# Substitutions in a minibinder against a DUF1844 protein

The target is a DUF1844 domain-containing protein from Thermotogaceae.

Target sequence: MEEKKEKLSMKDLILLFFSTISARCWARLGLTEDEYGDFYQDLEEARLGIDMLDAIFNKIKGLVDEEVRREMEGVLSTLKLNYFHQYQKSKKKETKNA

Starting binder: NPLRGMARKEPLPGETPEEYRAAKARAAQIYRALLRMFRRFLRSSKHRLIKEAAQRFIDLTEAALRRALA

The predicted pose of the binder on its target:
């Protein structure tokens, strides 16, 4: 007998979006393939994604299990660190080539 | 963008073999972290739509991981 369908919660949908945006942020940092197998660094796109993840995390962190919250916080912290590193590398190259 | 469409099948111009291997290893590390996150949805969600979407991202990420390890 098939289980009764339950409506998709906004929380579950938002958590899925957090995860998929995280994956794209890594790709836009130039550190992984995107879904098309391309390497493509675009730091403005990475920054936009990271800023949205930060906003999402801060709004949802009290609504998720502690394990999920820690994982989200860790992913976000690591993305921010790598964004800062990539951004600094790009600015050093711009200043040197001016 | 000239880097769009380029896979890590070959080193970038000027990249040493060691730098190439390190970049692929870093990508593999990131893919493993993403797989942990997506696989959690299979354990924690009761919604078929979420599980199906998560499985699609798992499949894509595993394929990318295999390429990074190749």
């Amino acid at each position: 007998m098939e289980e009764k369908k339950e409506k998709l919660s906004m929380k579950d949908l938002i958590l899925l979006f957090f995860s998929t945006i995280s994956a794209r942020c890594w790709a836009r940092l130039g550190l992984t393939e995107d879904e098309y197998g391309d390497f493509y660094q675009d730091l403005e796109e990475a920054r936009l994604g990271i800023d949205m993840l930060d906003a999402i995390f801060n709004k949802i962190k009290g609504l998720v299990d502690e394990e999920v919250r820690r994982e989200m916080e860790g992913v976000l912290s690591t993305l921010k660190l790598n964004y800062f590193h990539q951004y600094q590398k790009s600015k050093k190259k711009e200043t040197k080539n001016a | 963008n000239p880097l769009r469409g380029m896979a890590r099948k070959e080193p970038l111009p000027g990249e040493t073999p060691e730098e190439y291997r390190a970049a692929k290893a870093r990508a593999a590390q990131i893919y493993r972290a993403l797989l942990r996150m997506f696989r959690r949805f299979l354990r924690s969600s009761k919604h078929r739509l979420i599980k199906e979407a998560a499985q699609r991202f798992i499949d894509l990420t595993e394929a990318a991981l295999r390429r990074a390890l190749a």

All structures and binding effects here are computed predictions, not experimental measurements.

## Round 1

Problem: Ile30, in the binder's first helix, rests against target Trp26 and Thr32. What does Ile30Val do?

Solution: Predicted affinity falls, so the start remains the working design. Valine reaches the same partners but, being one carbon smaller, probably fills the space less well.

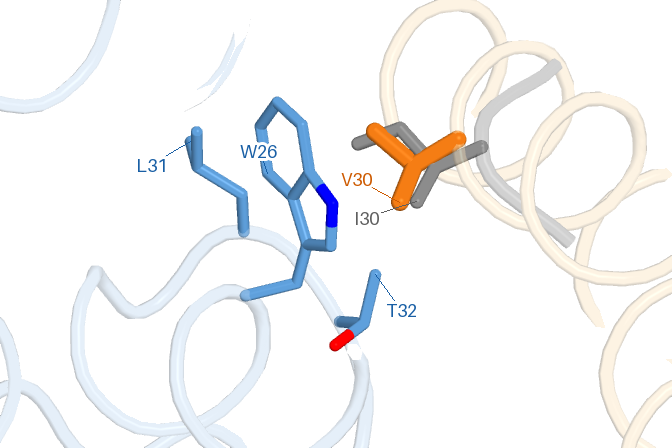
Ile30Val beside target Trp26, Leu31 and Thr32, with the old side chain gray, the new one orange and target residues blue. Only one of the repeated predictions is pictured each time, with dashes for its possible hydrogen bonds; the text goes by what most predictions agree on, which may be fewer bonds.

## Round 2

Problem: Binder loop residue Arg8 lies against target Phe39. How does Arg8Ser fare?

Solution: Predicted affinity rises sharply, and Ser8 is kept. Serine only grazes Phe39, but the binder shifts, and its Ala7 gains a backbone hydrogen bond to target Gly30 and packing against Leu31 and Phe39. Removing the long side chain may let the loop settle closer.

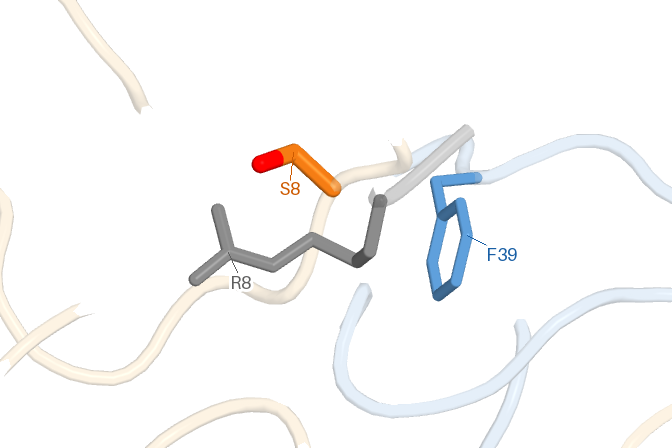
Arg8Ser near target Phe39, with the old binder overlaid on the new pose.

## Round 3

Problem: Binder Arg26 brushes target Asn82, while Phe57, in the binder's second helix, contacts target Thr20. What follows from Arg26Glu+Phe57Thr?

Solution: The pair is predicted to impair binding and is dropped. Glu26 stays marginal, and Thr57 scarcely reaches Thr20. Lost packing may contribute, but neither substitution is tested alone.

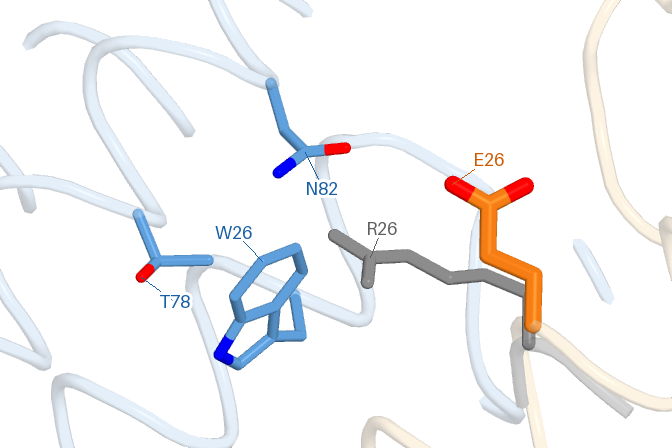
Arg26Glu near target Trp26, Thr78 and Asn82.

## Round 4

Problem: Met37, in the binder's first helix, sits against target Ser19 and Glu71. What does Met37Arg do?

Solution: It is predicted to be severely damaging, and Met37 stays. No reliable bound arrangement emerges. Despite the nearby glutamate, the site probably cannot accommodate a bulky, charged group.

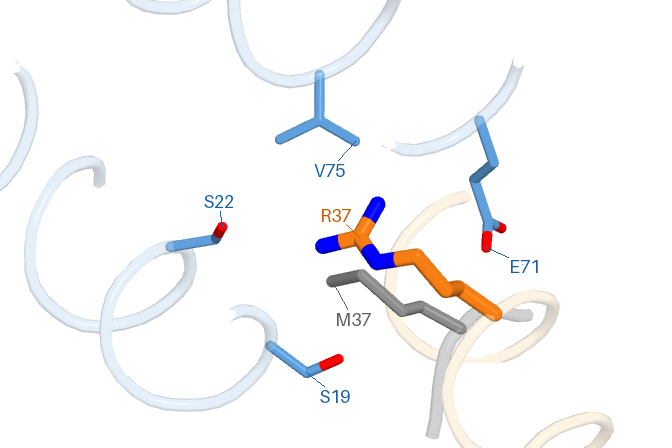
Met37Arg overlaid on the earlier pose, near target Ser19, Ser22, Glu71 and Val75.

## Round 5

Problem: Binder Arg36 has no steady partner, while Ile50, in the second helix, touches target Leu8 and Leu16. What about Arg36Tyr+Ile50Trp?

Solution: Predicted affinity falls steeply, and neither is kept. Tyr36 hydrogen-bonds to target Glu67 and contacts Glu71, while Trp50 trades target Leu16 for Leu13. Binder Phe38 and Phe41 lose target Ala23 and Ser19 respectively, suggesting that the added bulk disturbs the central packing.

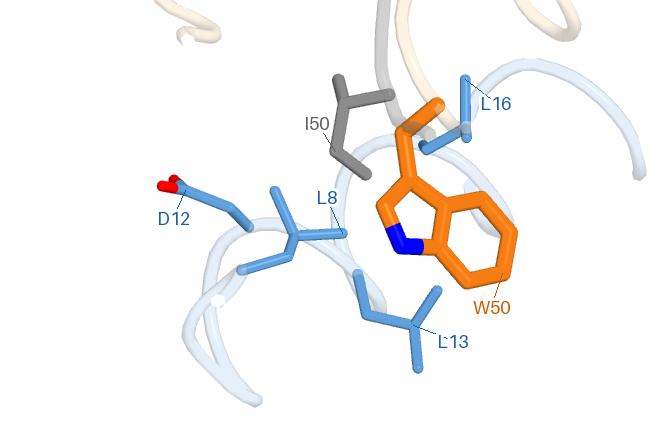
Ile50Trp among target Leu8, Asp12, Leu13 and Leu16.

## Round 6

Problem: Binder Lys9 hydrogen-bonds to the backbone of target Gly37 and contacts Phe39; binder Ala27 grazes target Leu31 and Thr32. How does Lys9Ala+Ala27Thr fare?

Solution: The pair is predicted to be tolerated, with no clear gain, and is not adopted. Ala9 keeps Phe39 but loses the hydrogen bond, while Thr27 bonds to Leu31's backbone and meets Thr32. These changes may cancel.

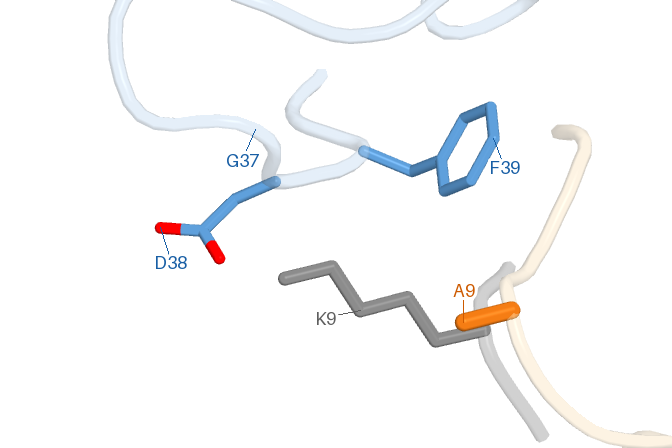
Lys9Ala near target Gly37, Asp38 and Phe39.

## Round 7

Problem: Binder Ala27 skims target Leu31 and Thr32, and binder Ile30 contacts both, plus Trp26. What does Ala27Pro+Ile30Val do?

Solution: It is predicted to impair binding greatly and is rejected. The binder cannot be placed with confidence. Valine is already unfavorable alone, and proline, lacking a backbone amide hydrogen, may also distort the helix.

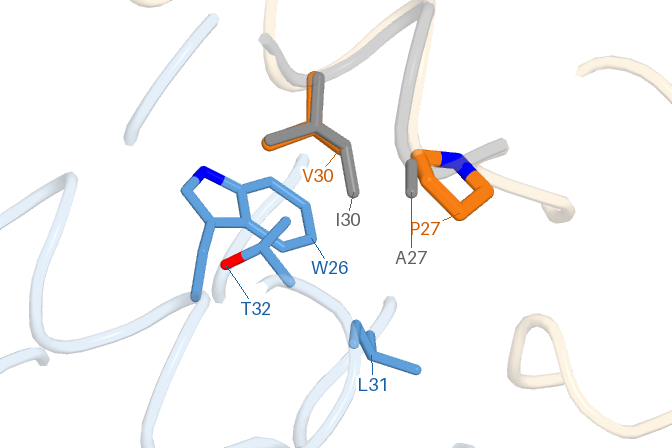
Ala27Pro+Ile30Val beside target Trp26, Leu31 and Thr32.

## Round 8

Problem: Binder Met37 touches target Ser19 and Glu71, and binder Phe38 covers target Ser19, Thr20 and Ala23. What comes of Met37Arg+Phe38Leu?

Solution: Predicted affinity falls far below that of the working design, which stands. The modelled complex is uncertain. Arg37 alone behaves similarly, so leucine's effect cannot be judged.

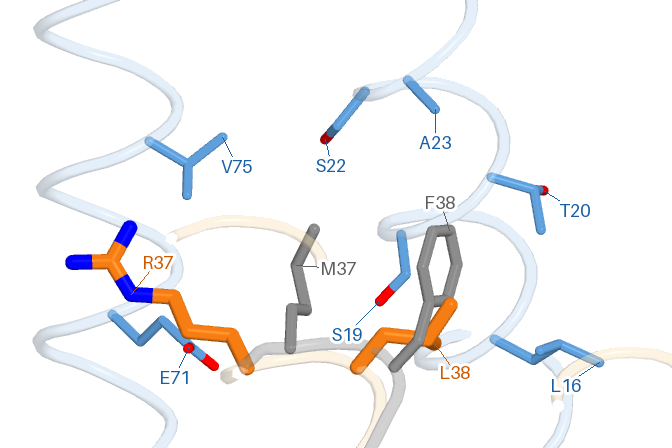
Met37Arg+Phe38Leu overlaid on the earlier pose, near target Ser19, Thr20, Ala23 and Glu71.

## Round 9

Problem: Tyr31, in the binder's first helix, leans on target Thr32 and hydrogen-bonds to Glu33's backbone. How does Tyr31His fare?

Solution: The substitution is predicted to be highly damaging, so Tyr31 stays. No dependable pose remains. Histidine is probably too short to reproduce tyrosine's hydrogen bond and packing against this target loop.

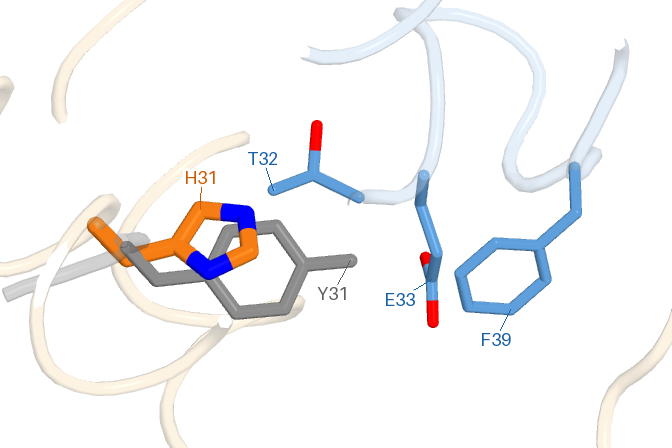
Tyr31His near target Thr32, Glu33 and Phe39.

## Round 10

Problem: Binder Phe57 rests on target Thr20. What does Phe57Glu do?

Solution: It is predicted to improve binding and joins the working design. Glutamate keeps the Thr20 contact and adds a salt bridge to target Arg24, whose positive charge likely suits an acid better than an aromatic ring.

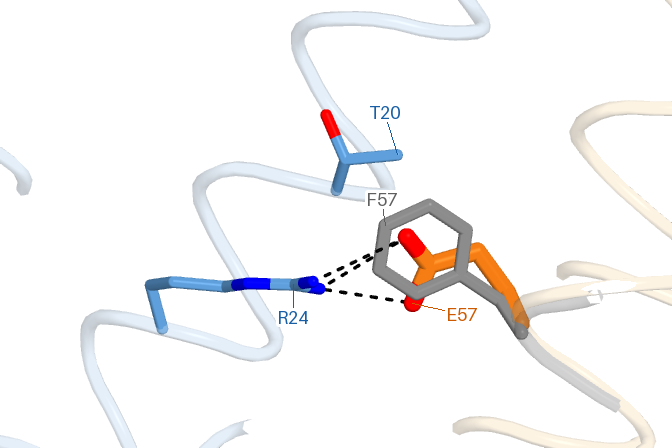
Phe57Glu beside target Thr20 and Arg24.

## Round 11

Problem: Binder Phe41 nestles against target Leu15, Leu16 and Ser19, while binder Glu57 engages target Thr20 and Arg24. What about Phe41Tyr+Glu57Met?

Solution: Predicted affinity falls, and both are discarded. Tyr41 hydrogen-bonds to Ser19 and Leu15's backbone, but Met57 cannot form the salt bridge. That loss may be responsible, as may placing a hydroxyl among leucines.

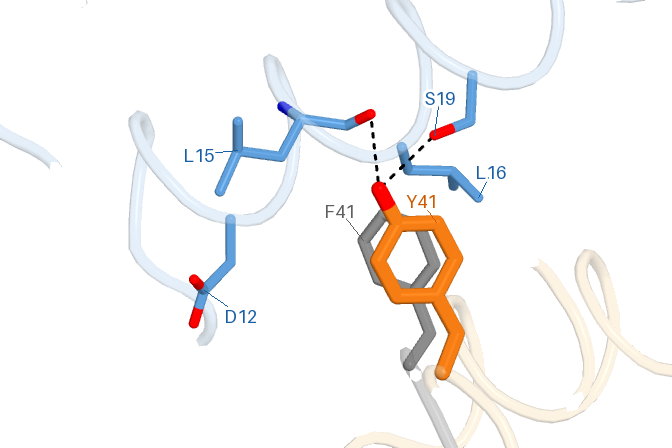
Phe41Tyr among target Asp12, Leu15, Leu16 and Ser19.

## Round 12

Problem: Binder loop residue Arg4 grazes target Gln86 and Lys89; binder Arg26 contacts target Leu31 and hydrogen-bonds to Asn82. What does Arg4Pro+Arg26Tyr do?

Solution: The pair is predicted to be advantageous and is carried forward. Tyr26 both bonds to and packs against Asn82. Pro4 makes only glancing contacts, but binder Leu3 now meets target Leu81, Asn82 and His85. Loop stiffening and ring packing may both help; their shares are unknown.

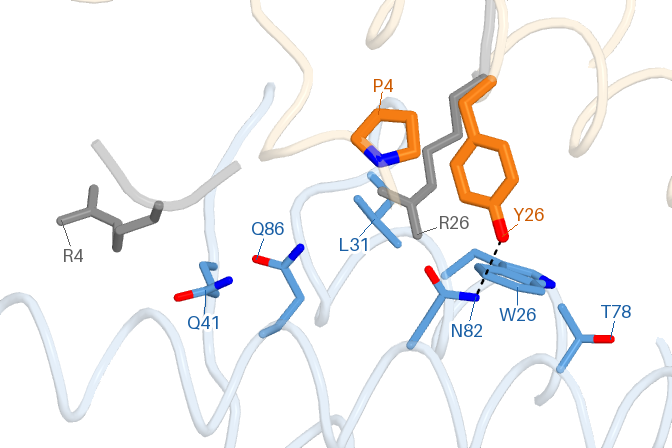
Arg4Pro+Arg26Tyr near target Trp26, Leu31, Asn82 and Gln86.

## Round 13

Problem: Arg40, in the binder's first helix, forms a salt bridge with target Glu71. How does Arg40Lys fare?

Solution: Predicted affinity is essentially unchanged, and Arg40 stays. Lysine preserves the bridge, suggesting that either positive side chain serves.

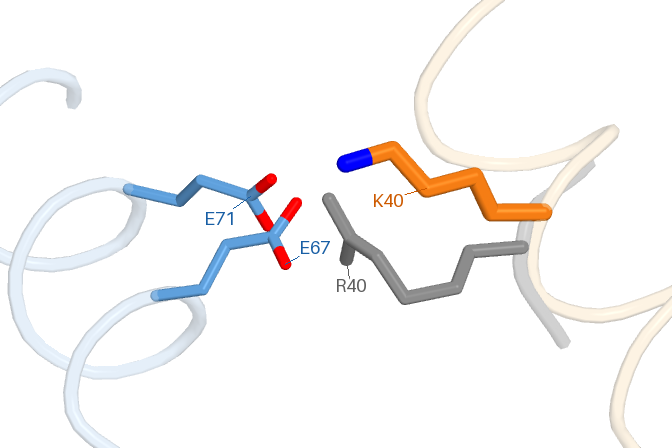
Arg40Lys near target Glu67 and Glu71.

## Round 14

Problem: Binder Ala27 lightly touches target Leu31 and Thr32, and binder Ile30 sits against target Trp26 and Thr32. What follows from Ala27Trp+Ile30Leu?

Solution: A large fall in predicted affinity rules the pair out. No trustworthy pose is available. Tryptophan may crowd the target loop, or leucine's different branching may fit poorly.

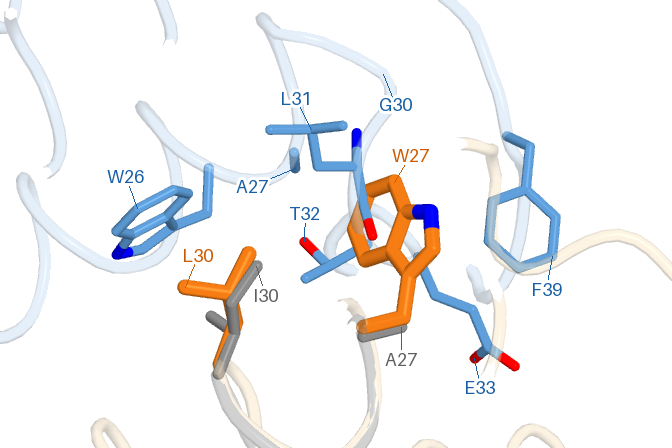
Ala27Trp+Ile30Leu overlaid on the earlier pose, near target Trp26, Leu31, Thr32 and Phe39.

## Round 15

Problem: Binder loop residue Met6 contacts target Gly30 and Gln41, and binder Tyr26 hydrogen-bonds to target Asn82. What does Met6Ala+Tyr26Phe do?

Solution: It is predicted to be damaging and is set aside. Ala6 merely brushes target Phe39, while Phe26 touches target Trp26 and Asn82 without the hydrogen bond. Either the lost loop packing or the missing hydroxyl could matter.

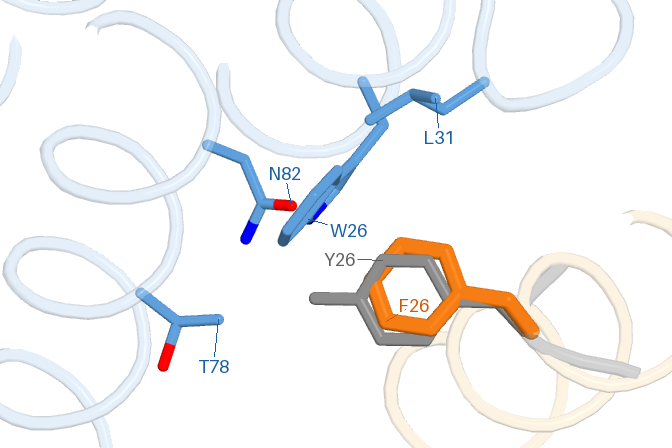
Tyr26Phe near target Trp26, Leu31, Thr78 and Asn82.

## Round 16

Problem: In the binder's second helix, Leu60 skims target Arg24 and Glu35, and binder Arg67 pairs with target Glu33. How does Leu60Phe+Arg67Glu fare?

Solution: Predicted affinity falls, leaving the working design unchanged. Phe60 meets Glu33 and Glu35, but Glu67 replaces a salt bridge with like charges, a plausible source of the loss.

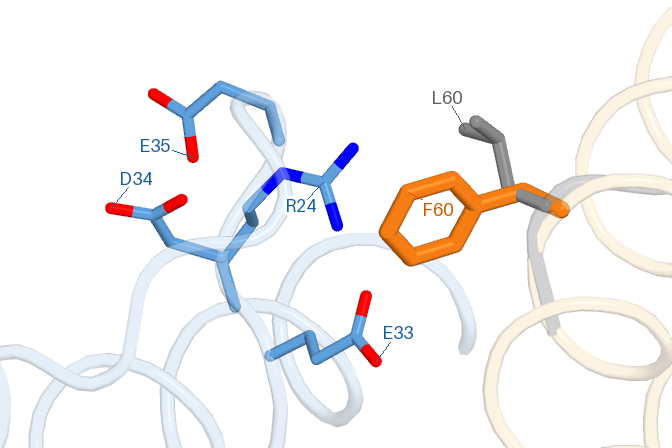
Leu60Phe near target Arg24, Glu33, Asp34 and Glu35.

## Round 17

Problem: Ala64, in the binder's second helix, touches target Glu33. What about Ala64Met?

Solution: It is predicted to be tolerated without clear benefit, and Ala64 remains. Methionine touches the same residue, so its extra length apparently adds little.

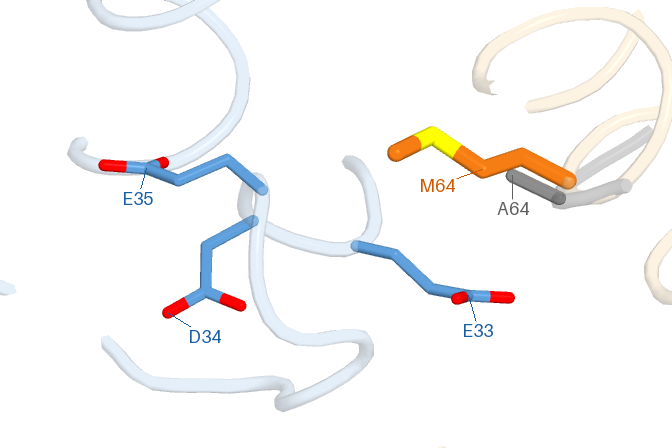
Ala64Met beside target Glu33, Asp34 and Glu35.

## Round 18

Problem: Binder Ala7 shares a backbone hydrogen bond with target Gly30 and contacts Leu31 and Phe39; binder Ala53 touches target Leu16. What does Ala7Trp+Ala53Phe do?

Solution: The pair is predicted to impair binding and is not kept. Trp7 contacts target Glu33 and Phe39 but loses the backbone bond. Phe53 reaches target Thr20, which binder Glu57 no longer packs against. Either ring may displace useful contacts.

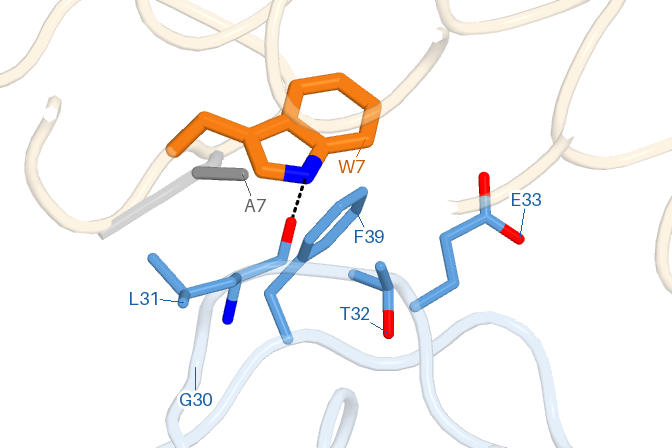
Ala7Trp near target Gly30, Leu31, Glu33 and Phe39.

## What the predictions favor

The best design overall carries Arg4Pro+Arg8Ser+Arg26Tyr+Phe57Glu and is predicted to bind far better than the start.

Final binder: NPLPGMASKEPLPGETPEEYRAAKAYAAQIYRALLRMFRRFLRSSKHRLIKEAAQREIDLTEAALRRALA

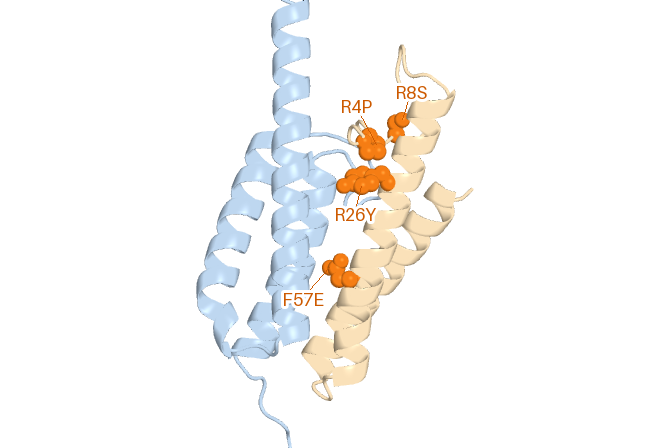
The final complex, with the target pale blue, the binder pale orange and side chains that differ from the start as orange spheres.

In the models, the binder's first helix carries the interface through nonpolar Ile30, Leu34, Met37, Phe38 and Phe41, with Tyr31 bonding to the target backbone and Ile50 adding packing from the second helix. Single substitutions directly support keeping Ile30, Tyr31 and Met37.

Around this core, the predictions favor complementary charges on the binder: glutamate at 57 for target Arg24, arginine or lysine at 40 for target Glu71, and probably arginine at 67 for target Glu33. They also favor a small serine at binder position 8, and Pro4 together with Tyr26.

They disfavor arginine at binder position 37 and shorter side chains at 30 and 31. Proline or tryptophan at 27 and large rings at 7, 50 or 53 also look risky, although that evidence comes only from paired substitutions.